# Mutating a minibinder against a phage tail protein

The target is a phage tail protein, or possibly one domain of it.

Target sequence: MAVGSRLDPFSAFLFRVEVRGIVEGFFRECSGLESTIQVIEDPQFGRGMMGKLPGRIVYANLTLRQGLTPSMTLYQWHLQALQGTIQRVNGSILQVGPDGQRQLARWNFTNGWPTKYTGPSFNASNNELSIETFEIVHEGLERVM

Starting binder sequence: SEEEEREVREVEEILDKILDEVAEEPEKFSNEELKKIWEDIKELVFKFMRQGNVSGAARIFQYYAYFVDLAKEILKKRKEEAQ

Predicted complex (target, then binder):
């Protein structure tokens, strides 16, 4: 029991990142799967009630943490942005089951580009380990599953 | 394919044993040995991706992520003991 509880097969879902339909990375965490319509309040808006009007749409950046990118594709996409060339592309974030096969949810993002990359590091001398984080700014988010 | 599924399962069995040993007796593994395990699991994910076996790569990534958590905890304790 003690051995099994620490080393149990994985019960966690994972996030799979696809850019232009190609799988580019696996991550344990994804934040920013949200969109907000800002609310404008107008106390002079009609009928003696506080008016609530739709403002602009705001999309949070997609932040992917605790990951592994199997190729140089995502890093080089970010490097292009660092060098001043913004290549906007469409992609998807998929939440998949523990075996990597069952799709549980899917979000499509529009006109994304990578604003931040943190690479992996294992520093044996300093007793430190970090793994990849990737952040994508975008102009549209749609949940399709 | 049946061949691809067998290959992934063989890797999973090996990783299960290695991770059990690291979790149960971490003092037997140096930082350099932990780094080697980290690199080896990463390369296994890369291998399955190069083969087009995305499901296999995802399954091995779960071992990678688990090992990262385990290694972080081991390294944290070693850092505290060195202070």

All structures here are models, and every effect on binding is a computed estimate, untested by experiment.

## Trial 1: F46L+Q62I+A71V

Binder F46 rests on target L68 and P70. Binder Q62 touches target F10 and L14 and hydrogen-bonds to the backbone of A12 and P98, while binder A71 grazes target L129. Is F46L+Q62I+A71V predicted to be beneficial, detrimental or neutral?

Result: Neutral, so the starting design remains the parent (the best design so far). L46 keeps only target P70, I62 meets target L14 and P98 without the hydrogen bonds, and V71 reaches target F122 and L129. Gains and losses may cancel.

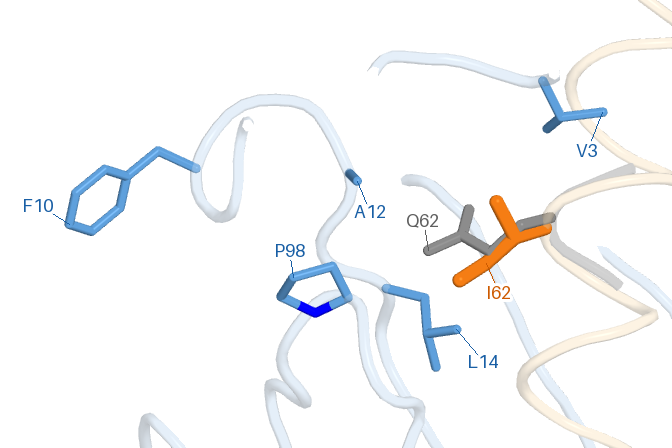
Q62I near target F10, A12, L14 and P98, with the old side chain gray, the new one orange and target residues blue. The close-ups each come from a single predicted structure, whose polar contacts are dashed; only those that persist from model to model count as bonds in the text.

## Trial 2: Y66R

On helix 3, binder Y66 lies against target R6 and F10. Is predicted binding better after Y66R, or not?

Result: Not better; about the same, and the parent stays. R66 keeps target F10 but leaves R6, suggesting that an aromatic ring is optional here.

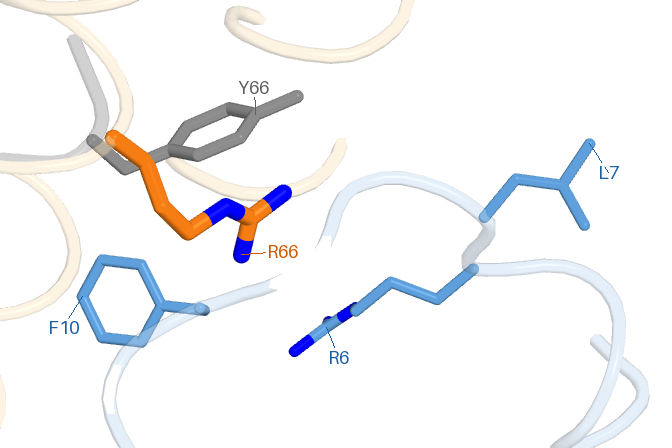
Y66R beside target R6, L7 and F10.

## Trial 3: F61M

Binder F61, on helix 3, nestles among target F26, F27, R28, G67 and L68. What happens to modeled affinity with F61M?

Result: It falls, and the mutation is dropped. M61 gains target L14 but loses F27 and R28, and binder S55 loses its hydrogen bond to target Q101. With these neighbors, slender methionine may fill the site less well than the ring.

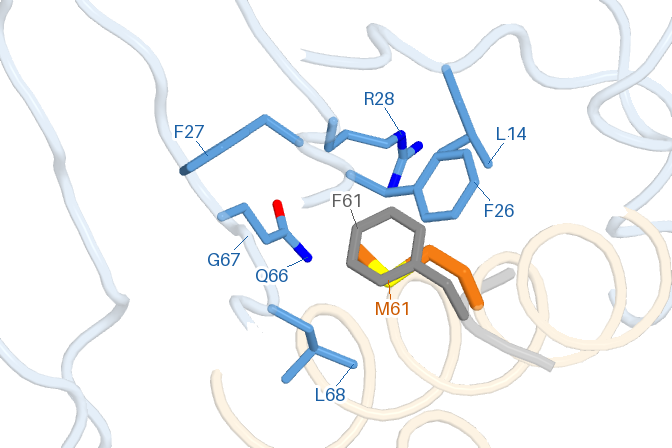
F61M among target L14, F26, F27, R28, G67 and L68.

## Trial 4: E24K+D69T+L75V

Binder E24 has no lasting target contact, binder D69 forms a salt bridge with target R28, and binder L75 touches target F122, N127 and E128. What is the expected outcome of E24K+D69T+L75V?

Result: Likely impaired relative to the parent, which is kept. K24 stays uninvolved, T69 only brushes target R28, and V75 trades target F122 and E128 for A124 and L129. Binder N31 also loses its hydrogen bond to target A124. The broken salt bridge and altered packing could both contribute.

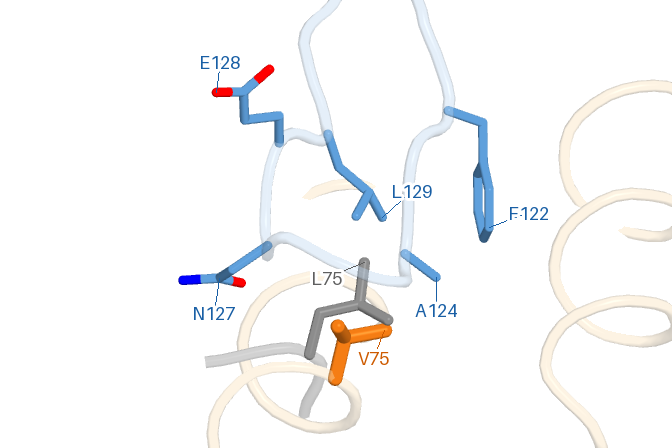
L75V with target F122, A124, N127, E128 and L129.

## Trial 5: V54L+Q62W+D69H

Binder V54 sits on target V23 and F26, binder Q62 bonds to the target backbone at A12 and P98, and binder D69 pairs with target R28. Would V54L+Q62W+D69H leave predicted binding unaffected?

Result: No, it would drop, so none is kept. L54 loses target F26, and H69 gives up the salt bridge. W62 spreads over target A12, F13, L14 and P98 but bonds only to P98. Its bulk apparently fails to offset the losses, though no single mutation can be blamed.

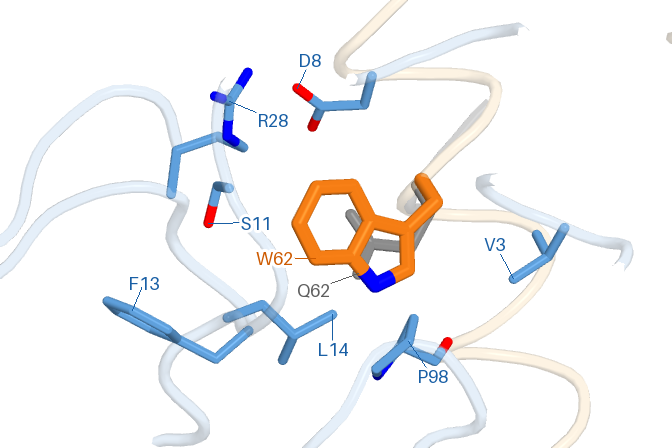
Q62W near target F13, L14, R28 and P98.

## Trial 6: E24N+Y66N+D69N

Binder E24 makes no stable contact, binder Y66 touches target R6 and F10, and binder D69 pairs with target R28. Does E24N+Y66N+D69N lose or gain predicted affinity?

Result: Neither, and the parent stands. N24 remains uninvolved and N69 loses the salt bridge. However, N66 hydrogen-bonds to target R28 and the D8 backbone, and binder Q62 also bonds to R28. These new polar partners may compensate.

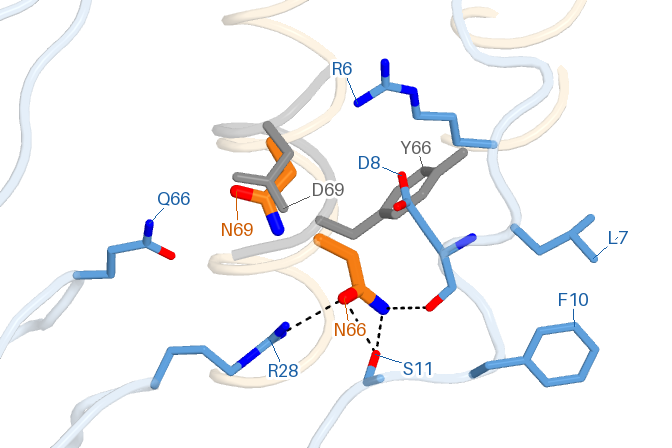
Y66N+D69N with target R6, D8, F10, R28 and Q66.

## Trial 7: K42R

On helix 2, binder K42 leans against target L68. Which label do the models give K42R: beneficial, detrimental or neutral?

Result: Beneficial, and this becomes the parent. R42 keeps target L68, adds P120 and forms a salt bridge with E132. Since the charge is unchanged, arginine's longer reach and broad guanidinium group probably explain the gain.

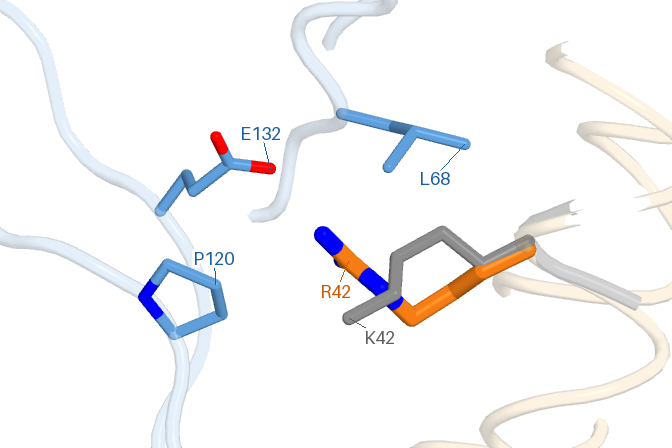
K42R with target L68, P120 and E132.

## Trial 8: D20M

Binder D20, on helix 1, has no persistent target contact. Is computed binding better after D20M?

Result: No, essentially unchanged, so D20 stays. M20 finds no lasting partner either, and a hydrophobic side chain presumably offers little without a surface to cover.

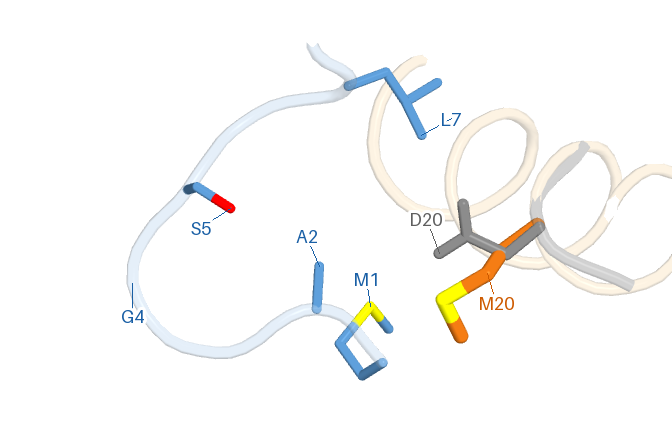
D20M and target M1, A2, G4, S5 and L7.

## Trial 9: D16E

Binder D16, also on helix 1, makes no consistent target contact in this parent. How does predicted affinity respond to D16E?

Result: It holds steady, and the parent is retained. E16 is longer, with the same charge, and still engages nothing reliably, which fits the lack of effect.

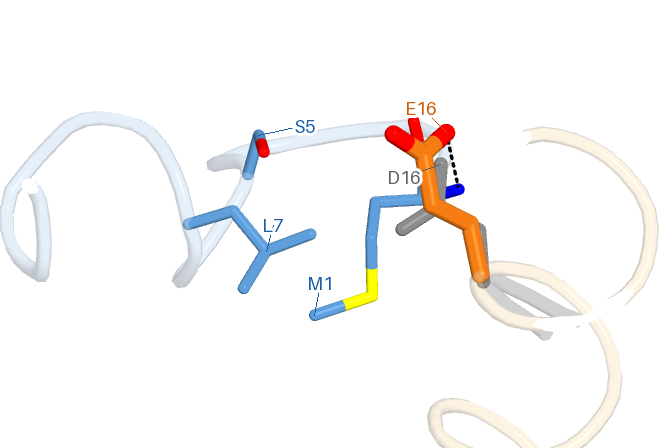
D16E and target M1, S5 and L7.

## Trial 10: L75Q

Late in helix 3, binder L75 contacts target F122, N127 and E128. What outcome is expected from L75Q?

Result: Likely weaker binding, so leucine stays. Q75 touches the same residues, while binder K79 loses contact with target N127. A polar amide probably suits the F122 ring less well. Together with L75V, this hints that both length and hydrophobicity matter.

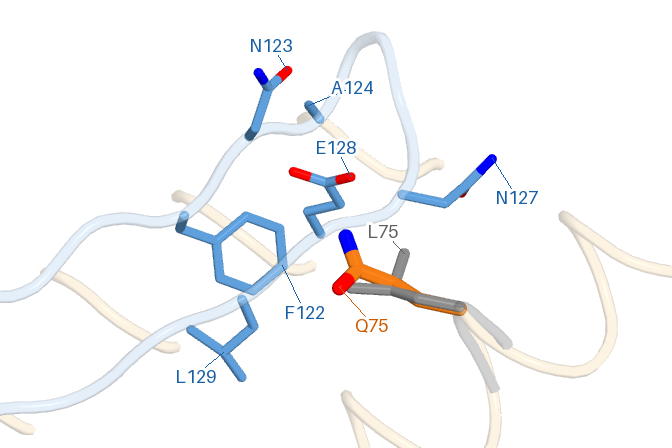
L75Q beside target F122, N127 and E128.

## Trial 11: F46H

Binder F46, on helix 2, covers target L68 and P70. Is it true that F46H would leave modeled binding unaffected?

Result: Yes, essentially, and it is not adopted. Like L46 earlier, H46 keeps target P70 and loses L68, suggesting that this position's contact with L68 is dispensable.

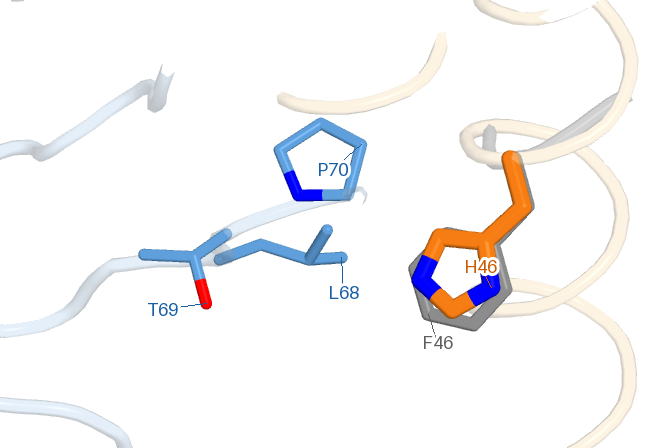
F46H beside target L68, T69 and P70.

## Trial 12: A57Y

Small binder A57, on helix 3, sits against target F26. Is A57Y predicted to lose or gain affinity?

Result: It loses a great deal and is discarded. Y57 touches target G25, F26 and P70 and hydrogen-bonds to the backbone of F26 and L68. Yet binder M49 loses target V23 and F26, and binder S55 loses its bond to target D99. The large ring probably crowds a snug patch, displacing contacts worth more than its own.

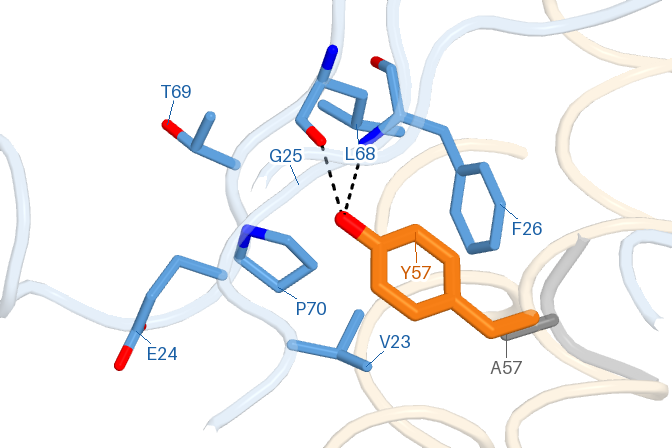
A57Y among target V23, G25, F26, L68 and P70.

## Trial 13: W38F+F61M+A65L

Binder W38 lies on target P120, S121, F122 and L129. Binder F61 contacts target L14, F26, F27, R28, G67 and L68, and binder A65 touches target R28. Is W38F+F61M+A65L beneficial, detrimental or neutral in the models?

Result: Beneficial, and all three enter the parent. F38 trades target S121 for I131, and M61 again loses target F27 and R28. L65 lies against target R28 and hydrogen-bonds to it through its own backbone. F61M alone was unfavorable in an earlier parent, so context may matter: leucine, one helical turn away, could fill space that methionine leaves. The individual contributions remain unresolved.

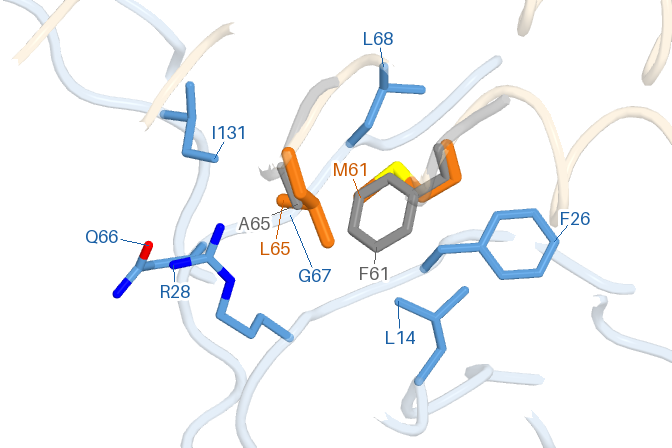
F61M+A65L with target L14, F26, R28, G67 and L68.

## Trial 14: F46R

Binder F46 still rests on target L68 and P70. Is predicted binding better after F46R, or not?

Result: Better, yes, and R46 is carried forward. It touches only target P70, while binder V54 and A57 regain contact with target F26, lost in the previous trial. That resettling may help, but arginine's own contacts do not explain the gain: leucine and histidine also kept just P70, without benefit in earlier parents.

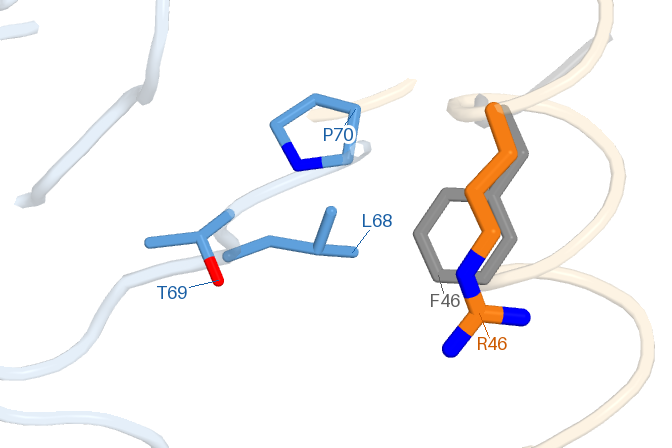
F46R beside target L68, T69 and P70.

## Trial 15: K79R

Near the end of helix 3, binder K79 touches target N127 and forms a salt bridge with E128. What does K79R do to computed affinity?

Result: Affinity stays about level, so lysine remains. R79 still touches target N127 and hydrogen-bonds to its backbone, but loses the salt bridge. One polar interaction seems to replace another.

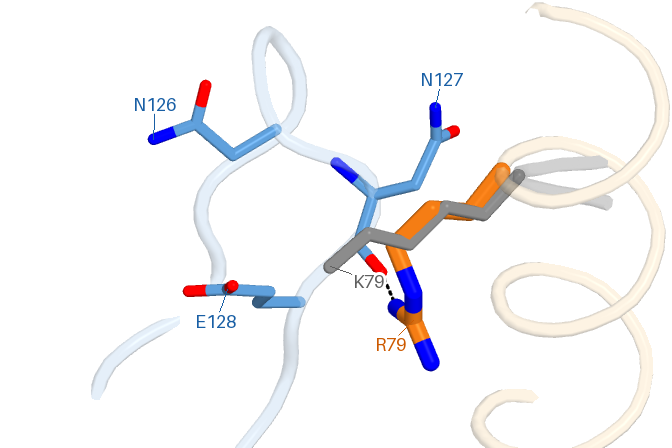
K79R with target N126, N127 and E128.

## Trial 16: Y66W

In this parent, binder Y66 contacts target V3, P9 and F10. What is the expected outcome of Y66W?

Result: Likely comparable to the parent, which is kept. Despite its size, W66 retains only target F10. The arginine and asparagine variants also changed little, so this position appears permissive.

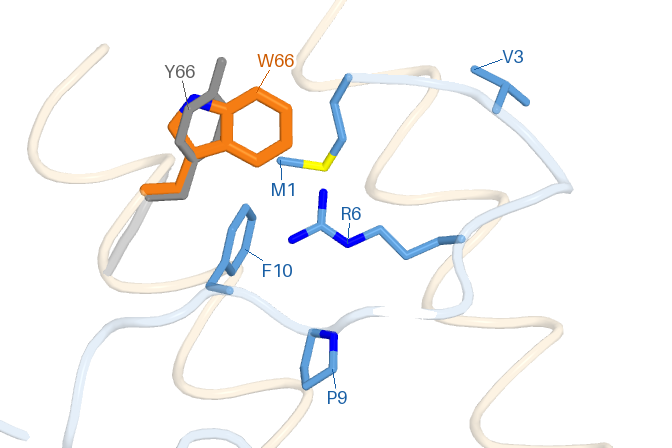
Y66W near target V3, P9 and F10.

## Trial 17: L65K

Binder L65 lies against target R28, with a hydrogen bond from its own backbone. Would L65K leave predicted binding unaffected?

Result: No, it would drop sharply, and leucine stays. K65 touches target L14 and bonds to the F13 backbone, but brings its positive charge close to R28. Binder V54 and A57 also lose target F26. Charge repulsion is the likely cause, as uncharged alanine and leucine are both accommodated here.

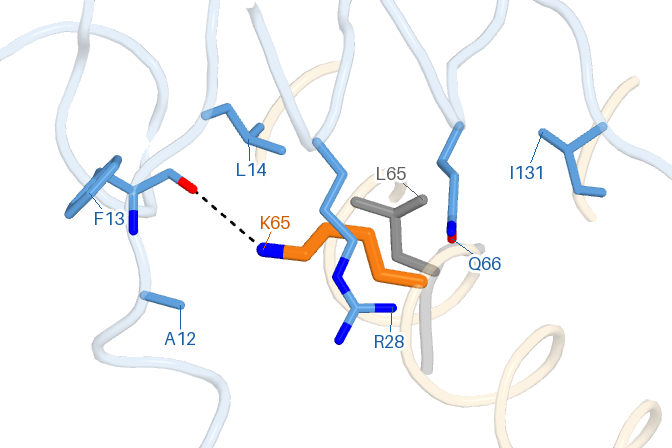
L65K among target F13, L14 and R28.

## The final design

The best design carries W38F+K42R+F46R+F61M+A65L. It has a confidently modeled interface and is predicted to bind far better than the start.

Final binder sequence: SEEEEREVREVEEILDKILDEVAEEPEKFSNEELKKIFEDIRELVRKFMRQGNVSGAARIMQYYLYFVDLAKEILKKRKEEAQ

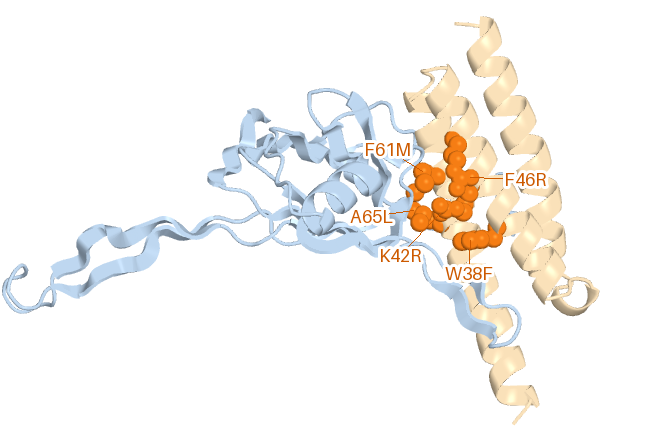
The final complex, with the target pale blue, the binder pale orange and side chains that differ from the start as orange spheres.

## What this target wants from a binder

The predictions favor hydrophobic coverage of two target patches by helices 2 and 3. Binder M49, V54, A57, A58 and M61 gather around target F26, where position 57 does best kept small. Binder L34, F38, V68 and L75 cover the patch formed by target F122, L129 and I131, with leucine preferred at 75. Between them, binder V45 and Y64 meet target L68. Methionine at 61 is favored only in the design that also carries F38 and L65.

Among polar contacts, the models favor arginine at binder 42, reaching target E132. Arginine also helps at 46, for less clear reasons. Binder Q62 bonds to the target backbone and binder D69 pairs with target R28, though neither was tested alone. Binder 79 accepts lysine or arginine, 66 tolerates varied side chains, and the mutations tried alone on helix 1 make little difference.

The predictions argue against a bulky ring at binder 57, a polar amide at 75 and, beside target R28, a positive charge at 65.